Researcher: The target is an Lrp/AsnC ligand binding domain-containing protein from Hyphomicrobiales.

Target sequence: MNCVFVQLRCKPGQAYKVADKIYEREIASELYSTSGDYDLLMKLYIPEGEDIGKFINDNILDIEGISRSLTTLTFKAF

Starting antibody Fv, numbered sequentially along each chain: VH: EVKLQESGGGLVQPGGSMKLSCVASGFDFENYRMSWVRQSPEKGLEWVAEIHVGLLRYATHYAESVKGKFIISRDDSKSRLYLQMNSLRAEDTGIYYCVLKIFYGFLMSYWGQGTSVTVSS VL: DIQLTQSPAFMAASPGEKVTITCSVSSSVNKYPFHWYQQKSETSPKPWIYGNKYLASGVPVRFSGSGSGTSYSLTISSMEAEDAATYYCQQRYDGTWTFGGGTKLEIK

Modeller: All the structures and effects discussed here are computed predictions, not measurements.

Researcher: What do VH L55F and G105E do?

Modeller: They are predicted to improve binding, and this variant becomes the baseline. VH Leu55 only grazes the target's Tyr16 and Ser33, whereas phenylalanine packs against both and against Ala19. VH Gly105 hardly reaches the target, while glutamate rests against its Tyr45. Both larger side chains plausibly fill unused space, though their contributions cannot be separated.

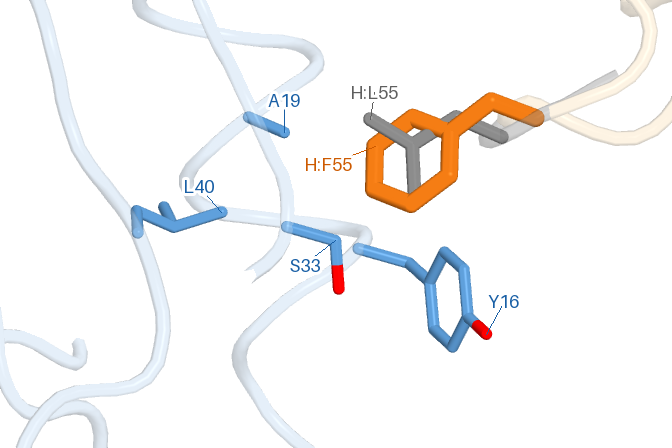
VH L55F, with the old side chain gray, the new one orange, and the target's Tyr16, Ala19, Ser33 and Leu40 blue. Each close-up shows one of several predicted models, with close polar atoms joined by dashes; some don't hold up in repeat predictions, and the text doesn't count them.

Researcher: And VH H52N with VL G95H?

Modeller: The predicted effect is positive, so both mutations join the baseline. VH position 52 trades packing on the target's Tyr23 for a hydrogen bond to Asp20. VL His95 keeps glycine's backbone hydrogen bond to the target's Glu24, packs on Asp20 and Glu24, and hydrogen-bonds to Asp20. VH Arg33 switches its salt bridge from the target's Glu26 to Glu24, which VL Arg92 now also bridges. Hydrogen-bond donors seem to suit this acidic stretch of helix.

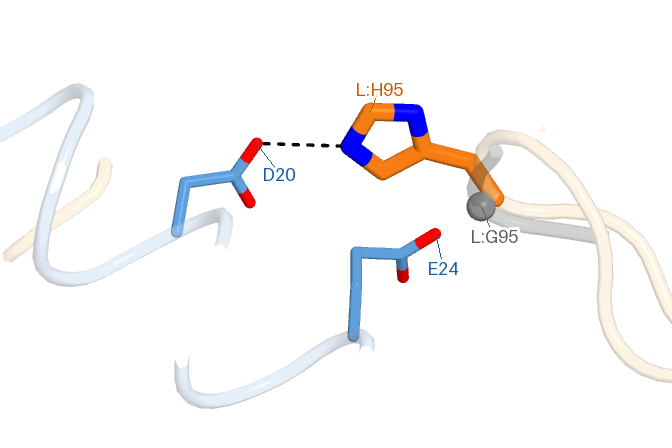
VL G95H beside the target's Asp20 and Glu24.

Researcher: How about VH L56V and K101R?

Modeller: That variant is much less likely to bind, by the model, and the baseline stands. The shorter valine still touches the target's Tyr16 and Asp20 but loses Tyr23. VH Arg101 keeps lysine's salt bridge to the target's Glu26 without its packing, and the bridge from VH Arg33 to Glu24 disappears. Preserving hydrophobicity and charge is apparently insufficient when the shapes change.

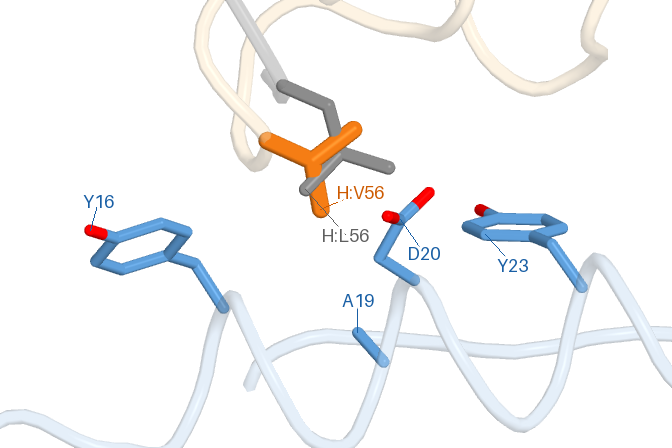
VH L56V with the target's Tyr16, Ala19, Asp20 and Tyr23.

Researcher: What happens with VH N31M and Y104D?

Modeller: This is expected to be a stronger binder, and it becomes the baseline. VH Asn31 merely brushes the target's Tyr23. Methionine makes a backbone hydrogen bond to that residue and lays its long, flexible side chain on the target's strand at Glu30 and Tyr32. VH Asp104 replaces a glancing tyrosine contact with a hydrogen bond to the target's Tyr45. Either mutation could account for the gain.

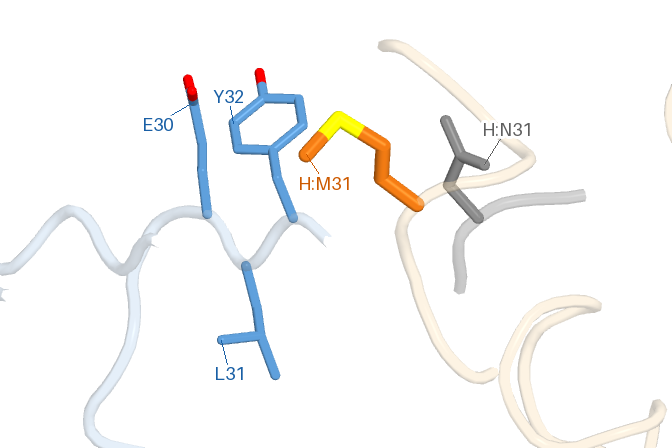
VH N31M near the target's Glu30, Leu31 and Tyr32.

Researcher: Suppose VH F55L and VL H95G restore those starting residues.

Modeller: That is predicted to impair binding severely, so both reversions are dropped. Leucine gives up the ring's packing on the target's Tyr16, Ala19, Ser33 and Leu40. Glycine retains only the backbone bond to Glu24. VH Met31 also loses its hold on the target's Tyr23 and Glu30. This supports VH Phe55 and VL His95 as a pair, without showing which matters more.

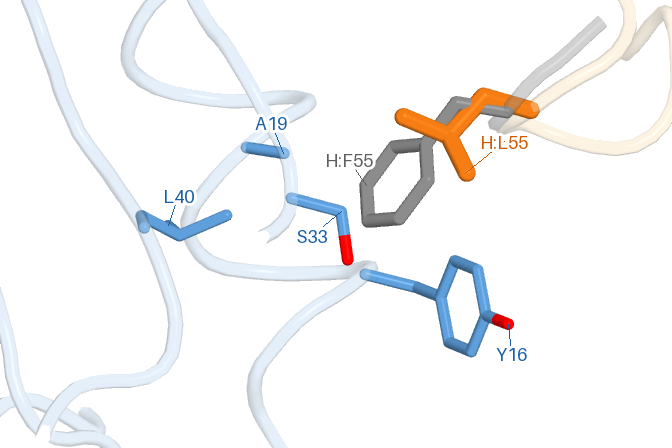
VH F55L with the target's Tyr16, Ala19, Ser33 and Leu40.

Researcher: What about VH Y32F and VL K53L?

Modeller: Predicted binding is essentially unchanged, and the baseline stays. Without its hydroxyl, VH residue 32 loses a hydrogen bond to the backbone of the target's Ser29. VL Leu53 cannot make lysine's salt bridge to the target's Glu50. Both interactions look dispensable, perhaps because water can satisfy those polar groups equally well.

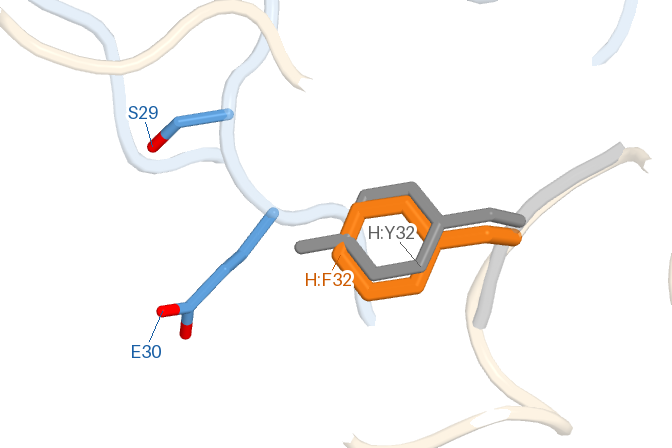
VH Y32F beside the target's Ser29 and Glu30.

Researcher: How does VH D104N fare with VL P33M?

Modeller: The pair is predicted to diminish binding sharply and is set aside. VH Asn104 loses the hydrogen bond to the target's Tyr45. VL Pro33 packs on the target's Arg25 and Glu26, but methionine keeps only Arg25. VH Met31 loses its contacts too, suggesting a wider shift. Proline's rigid ring may help shape its loop, although either mutation could be responsible.

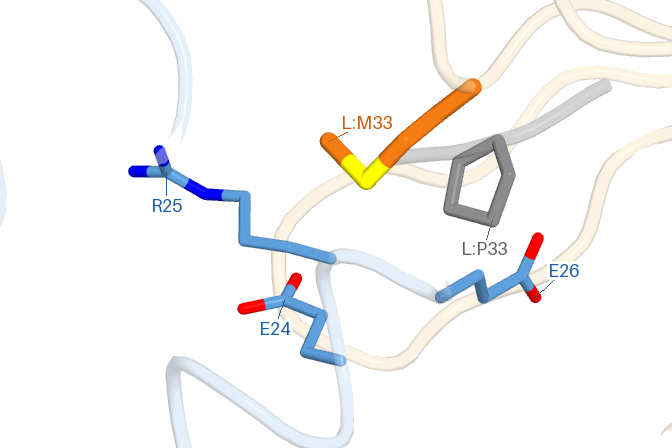
VL P33M with the target's Glu24, Arg25 and Glu26.

Researcher: And VH D104M with E105F?

Modeller: The predicted effect is neutral, leaving the baseline in place. VH Met104 packs on the target's Tyr45 instead of hydrogen-bonding to it, and VH Phe105 covers the target's Met1 and Tyr45 as glutamate does. Packing can apparently stand in for the acidic pair. That shifts some suspicion for the previous loss onto VL P33M.

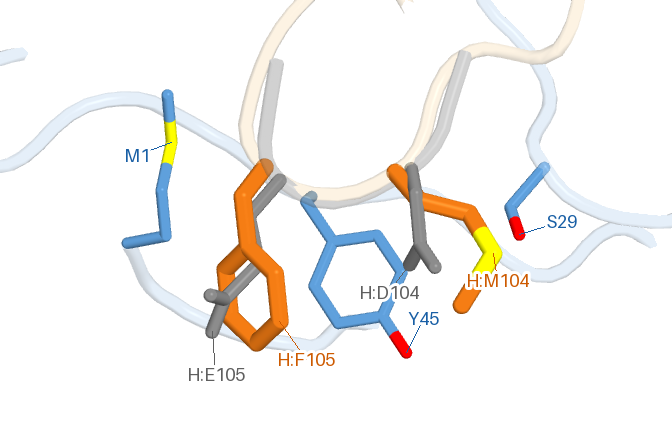
VH D104M and E105F near the target's Met1, Ser29 and Tyr45.

Researcher: What comes of VH R33D and VL R92L?

Modeller: The variant is far less likely to bind, by the model, which cannot place it reliably on the target. In the baseline, which stays, VH Arg33 packs on the target's Tyr23, hydrogen-bonds to its backbone and forms a salt bridge with Glu24. VL Arg92 bridges both Glu24 and Glu26. Removing both positive charges and adding a negative one probably leaves this acidic patch poorly matched.

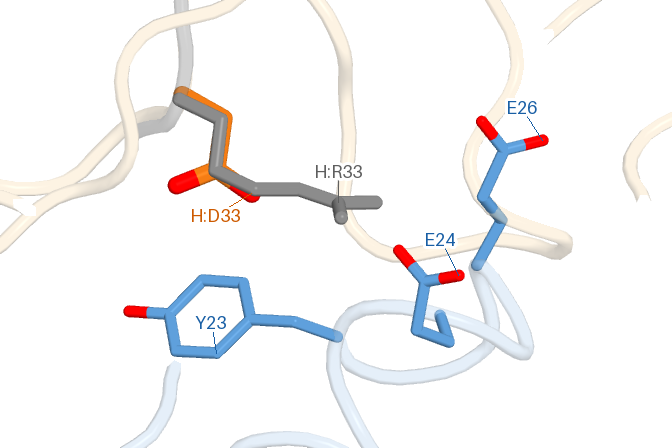
VH R33D, overlaid on the baseline pose, with the target's Tyr23, Glu24 and Glu26.

Researcher: What does VL N52D do alone?

Modeller: It is predicted to boost binding and enters the baseline. Neither asparagine nor aspartate makes a lasting contact with the target here, so the contacts do not explain the gain.

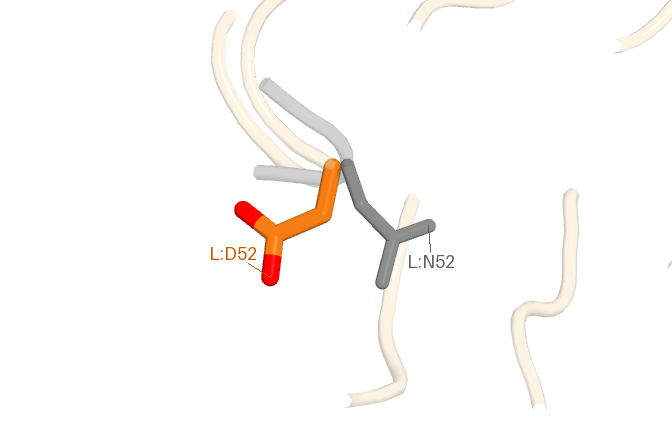
VL N52D, with no target residue close enough to draw.

Researcher: And VH D28T alone?

Modeller: Predicted binding stays about the same, so the mutation is not kept. Neither side chain consistently touches the target, which may be why losing the charge matters little.

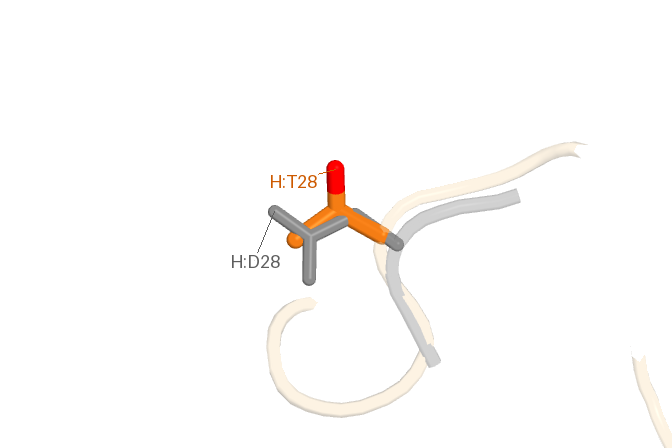
VH D28T, with no target residue within drawing range.

Researcher: How about VH F103M with VL Y32R?

Modeller: The model finds it about as likely to bind as the baseline, which is retained. Packing at VH position 103 moves from the target's Glu26 to Ile27. VL Arg32 loses tyrosine's hydrogen bond to the target's Lys21 and its packing on Glu24. Meanwhile VH Arg33 gains packing on Glu24 and VH Asn52 bonds to Asp20, so the losses may be offset.

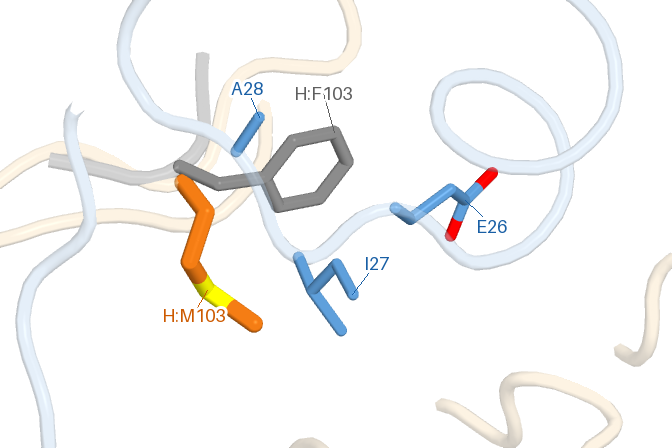
VH F103M beside the target's Glu26, Ile27 and Ala28.

Researcher: What about VH L56Y and E105M?

Modeller: The predicted effect is strongly negative, and neither is kept. VH Leu56 fits against the target's Tyr16, Ala19, Asp20 and Tyr23. Tyrosine adds a hydrogen bond to the Tyr16 backbone but keeps packing only on Asp20. VH Met105 scarcely touches the target's Tyr45, losing glutamate's packing and hydrogen bond, and VH Met31 disengages. Both smaller and larger replacements for VH Leu56 lose Tyr23, suggesting a close fit, though neither comes alone.

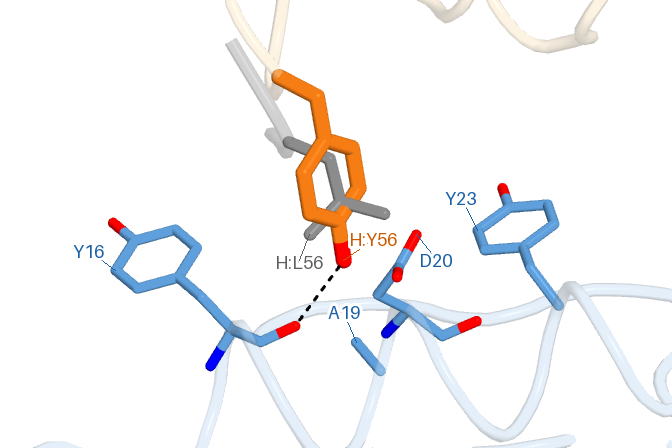
VH L56Y with the target's Tyr16, Ala19, Asp20 and Tyr23.

Researcher: What is the effect of VL P33L and D94Y?

Modeller: This is expected to be a much weaker binder, so the baseline holds. Leucine still packs on the target's Arg25 and Glu26, and VL residue 94 makes only marginal contact before and after. Those local contacts explain little. However, VL Tyr32 picks up the target's Glu50 and Phe55, and VH Arg33 loses its salt bridge to Glu24. The loop may rearrange without proline, though D94Y could also contribute.

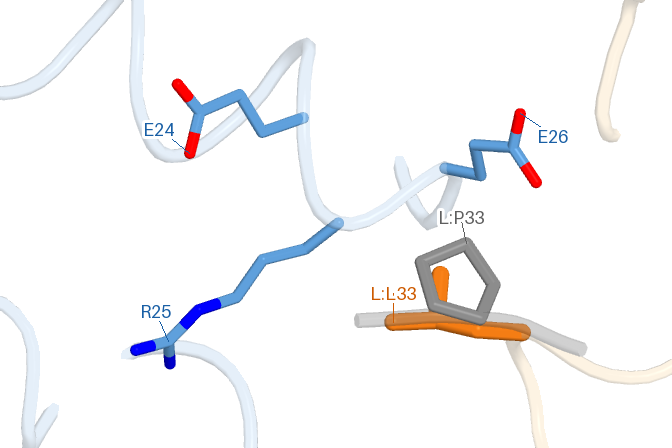
VL P33L near the target's Glu24, Arg25 and Glu26.

Researcher: And VH F106Y?

Modeller: There is no appreciable change in predicted binding, and the baseline remains. Neither ring holds a contact with the target, so the added hydroxyl seems to have little to do. VH Phe103 gains packing on the target's Ala28 without evident benefit.

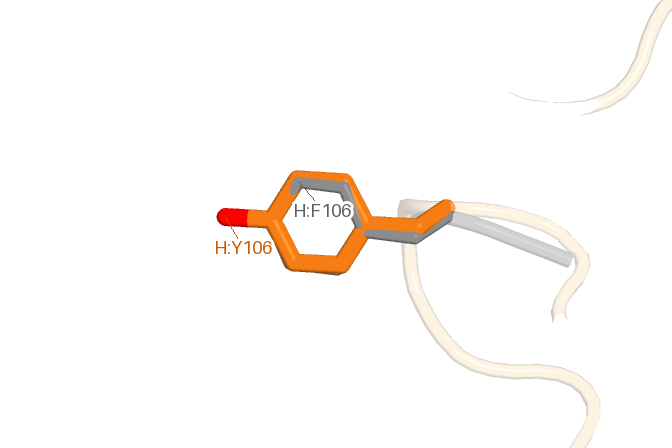
VH F106Y, with no target residue near enough to show.

Researcher: What happens with VH R33W and VL D94Y?

Modeller: They are predicted to impair binding greatly, with no dependable bound arrangement, and are discarded. Tryptophan could in principle pack on the target's Tyr23, but it cannot replace arginine's salt bridge to Glu24. VL Asp94 only skims Glu24, making the lost arginine the more obvious suspect, but D94Y appears in the earlier large loss too.

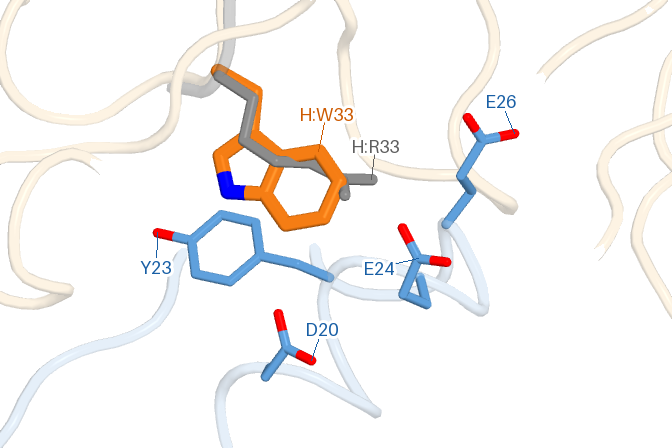
VH R33W, superimposed on the baseline pose, with the target's Asp20, Tyr23, Glu24 and Glu26.

Researcher: How about VH K101G with VL D94E?

Modeller: Binding is much less likely, by the model, and again no trustworthy pose emerges, so the baseline is unchanged. Glycine removes the side chain with which VH Lys101 packs on the target's Glu26 and forms a salt bridge. The longer VL Glu94 might also bring its negative charge nearer the target's Glu24. Both explanations remain inferences.

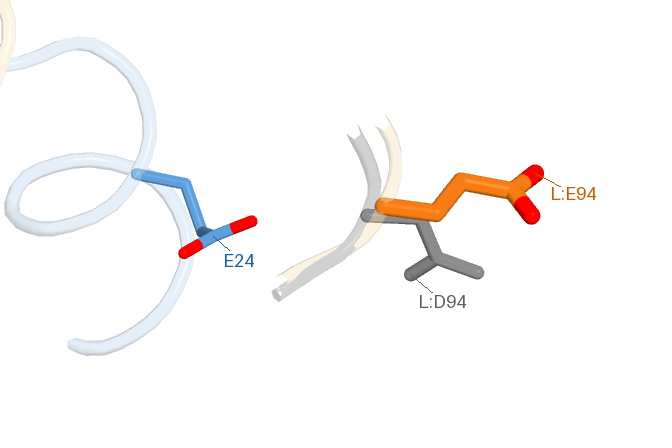
VL D94E, laid onto the baseline pose, beside the target's Glu24.

Researcher: Which design is best overall?

Modeller: The baseline carrying VH N31M, H52N, L55F, Y104D and G105E, plus VL N52D and G95H. It is expected to be a much stronger binder than the starting design, and its interface is predicted with confidence.

Its sequence is: VH: EVKLQESGGGLVQPGGSMKLSCVASGFDFEMYRMSWVRQSPEKGLEWVAEINVGFLRYATHYAESVKGKFIISRDDSKSRLYLQMNSLRAEDTGIYYCVLKIFDEFLMSYWGQGTSVTVSS VL: DIQLTQSPAFMAASPGEKVTITCSVSSSVNKYPFHWYQQKSETSPKPWIYGDKYLASGVPVRFSGSGSGTSYSLTISSMEAEDAATYYCQQRYDHTWTFGGGTKLEIK

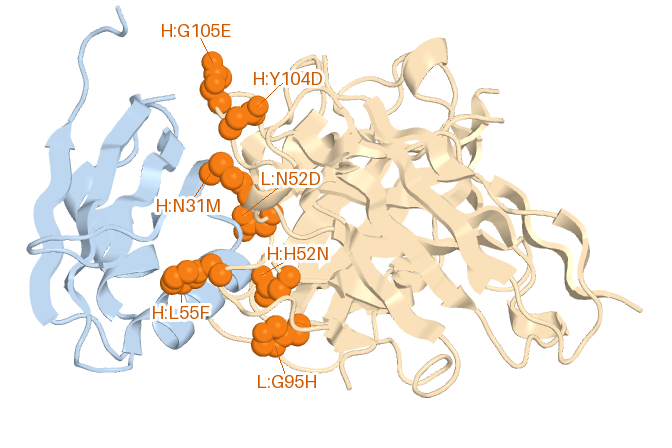
The whole final complex, with the target pale blue, the binder pale orange and side chains that differ from the start as orange spheres.

Researcher: What does this target want from a binder?

Modeller: The predictions favor positive side chains facing the target's Glu24 and Glu26, supplied by VH Arg33, VH Lys101 and VL Arg92, with VL His95 hydrogen-bonding to Asp20 and Glu24. Alongside these they favor well-fitted hydrophobic residues: VH Phe55 against the target's Tyr16, Ala19, Ser33 and Leu40, VH Leu56 along the helix from Tyr16 to Tyr23, and VH Met31 on the strand at Glu30 and Tyr32.

Near the target's Met1 and Tyr45, VH positions 104 and 105 accept either an acidic pair or methionine with phenylalanine. VH Asn52 and Asp104 make no steady contact in the final model, so their hydrogen bonds look less central. Aspartate is favored at VL position 52 for reasons the contacts do not reveal.

The predictions argue against removing the central positive charges, resizing VH Leu56, or replacing VL Pro33 or Asp94. Each of those warnings rests on paired mutations, so blame for any single residue remains uncertain.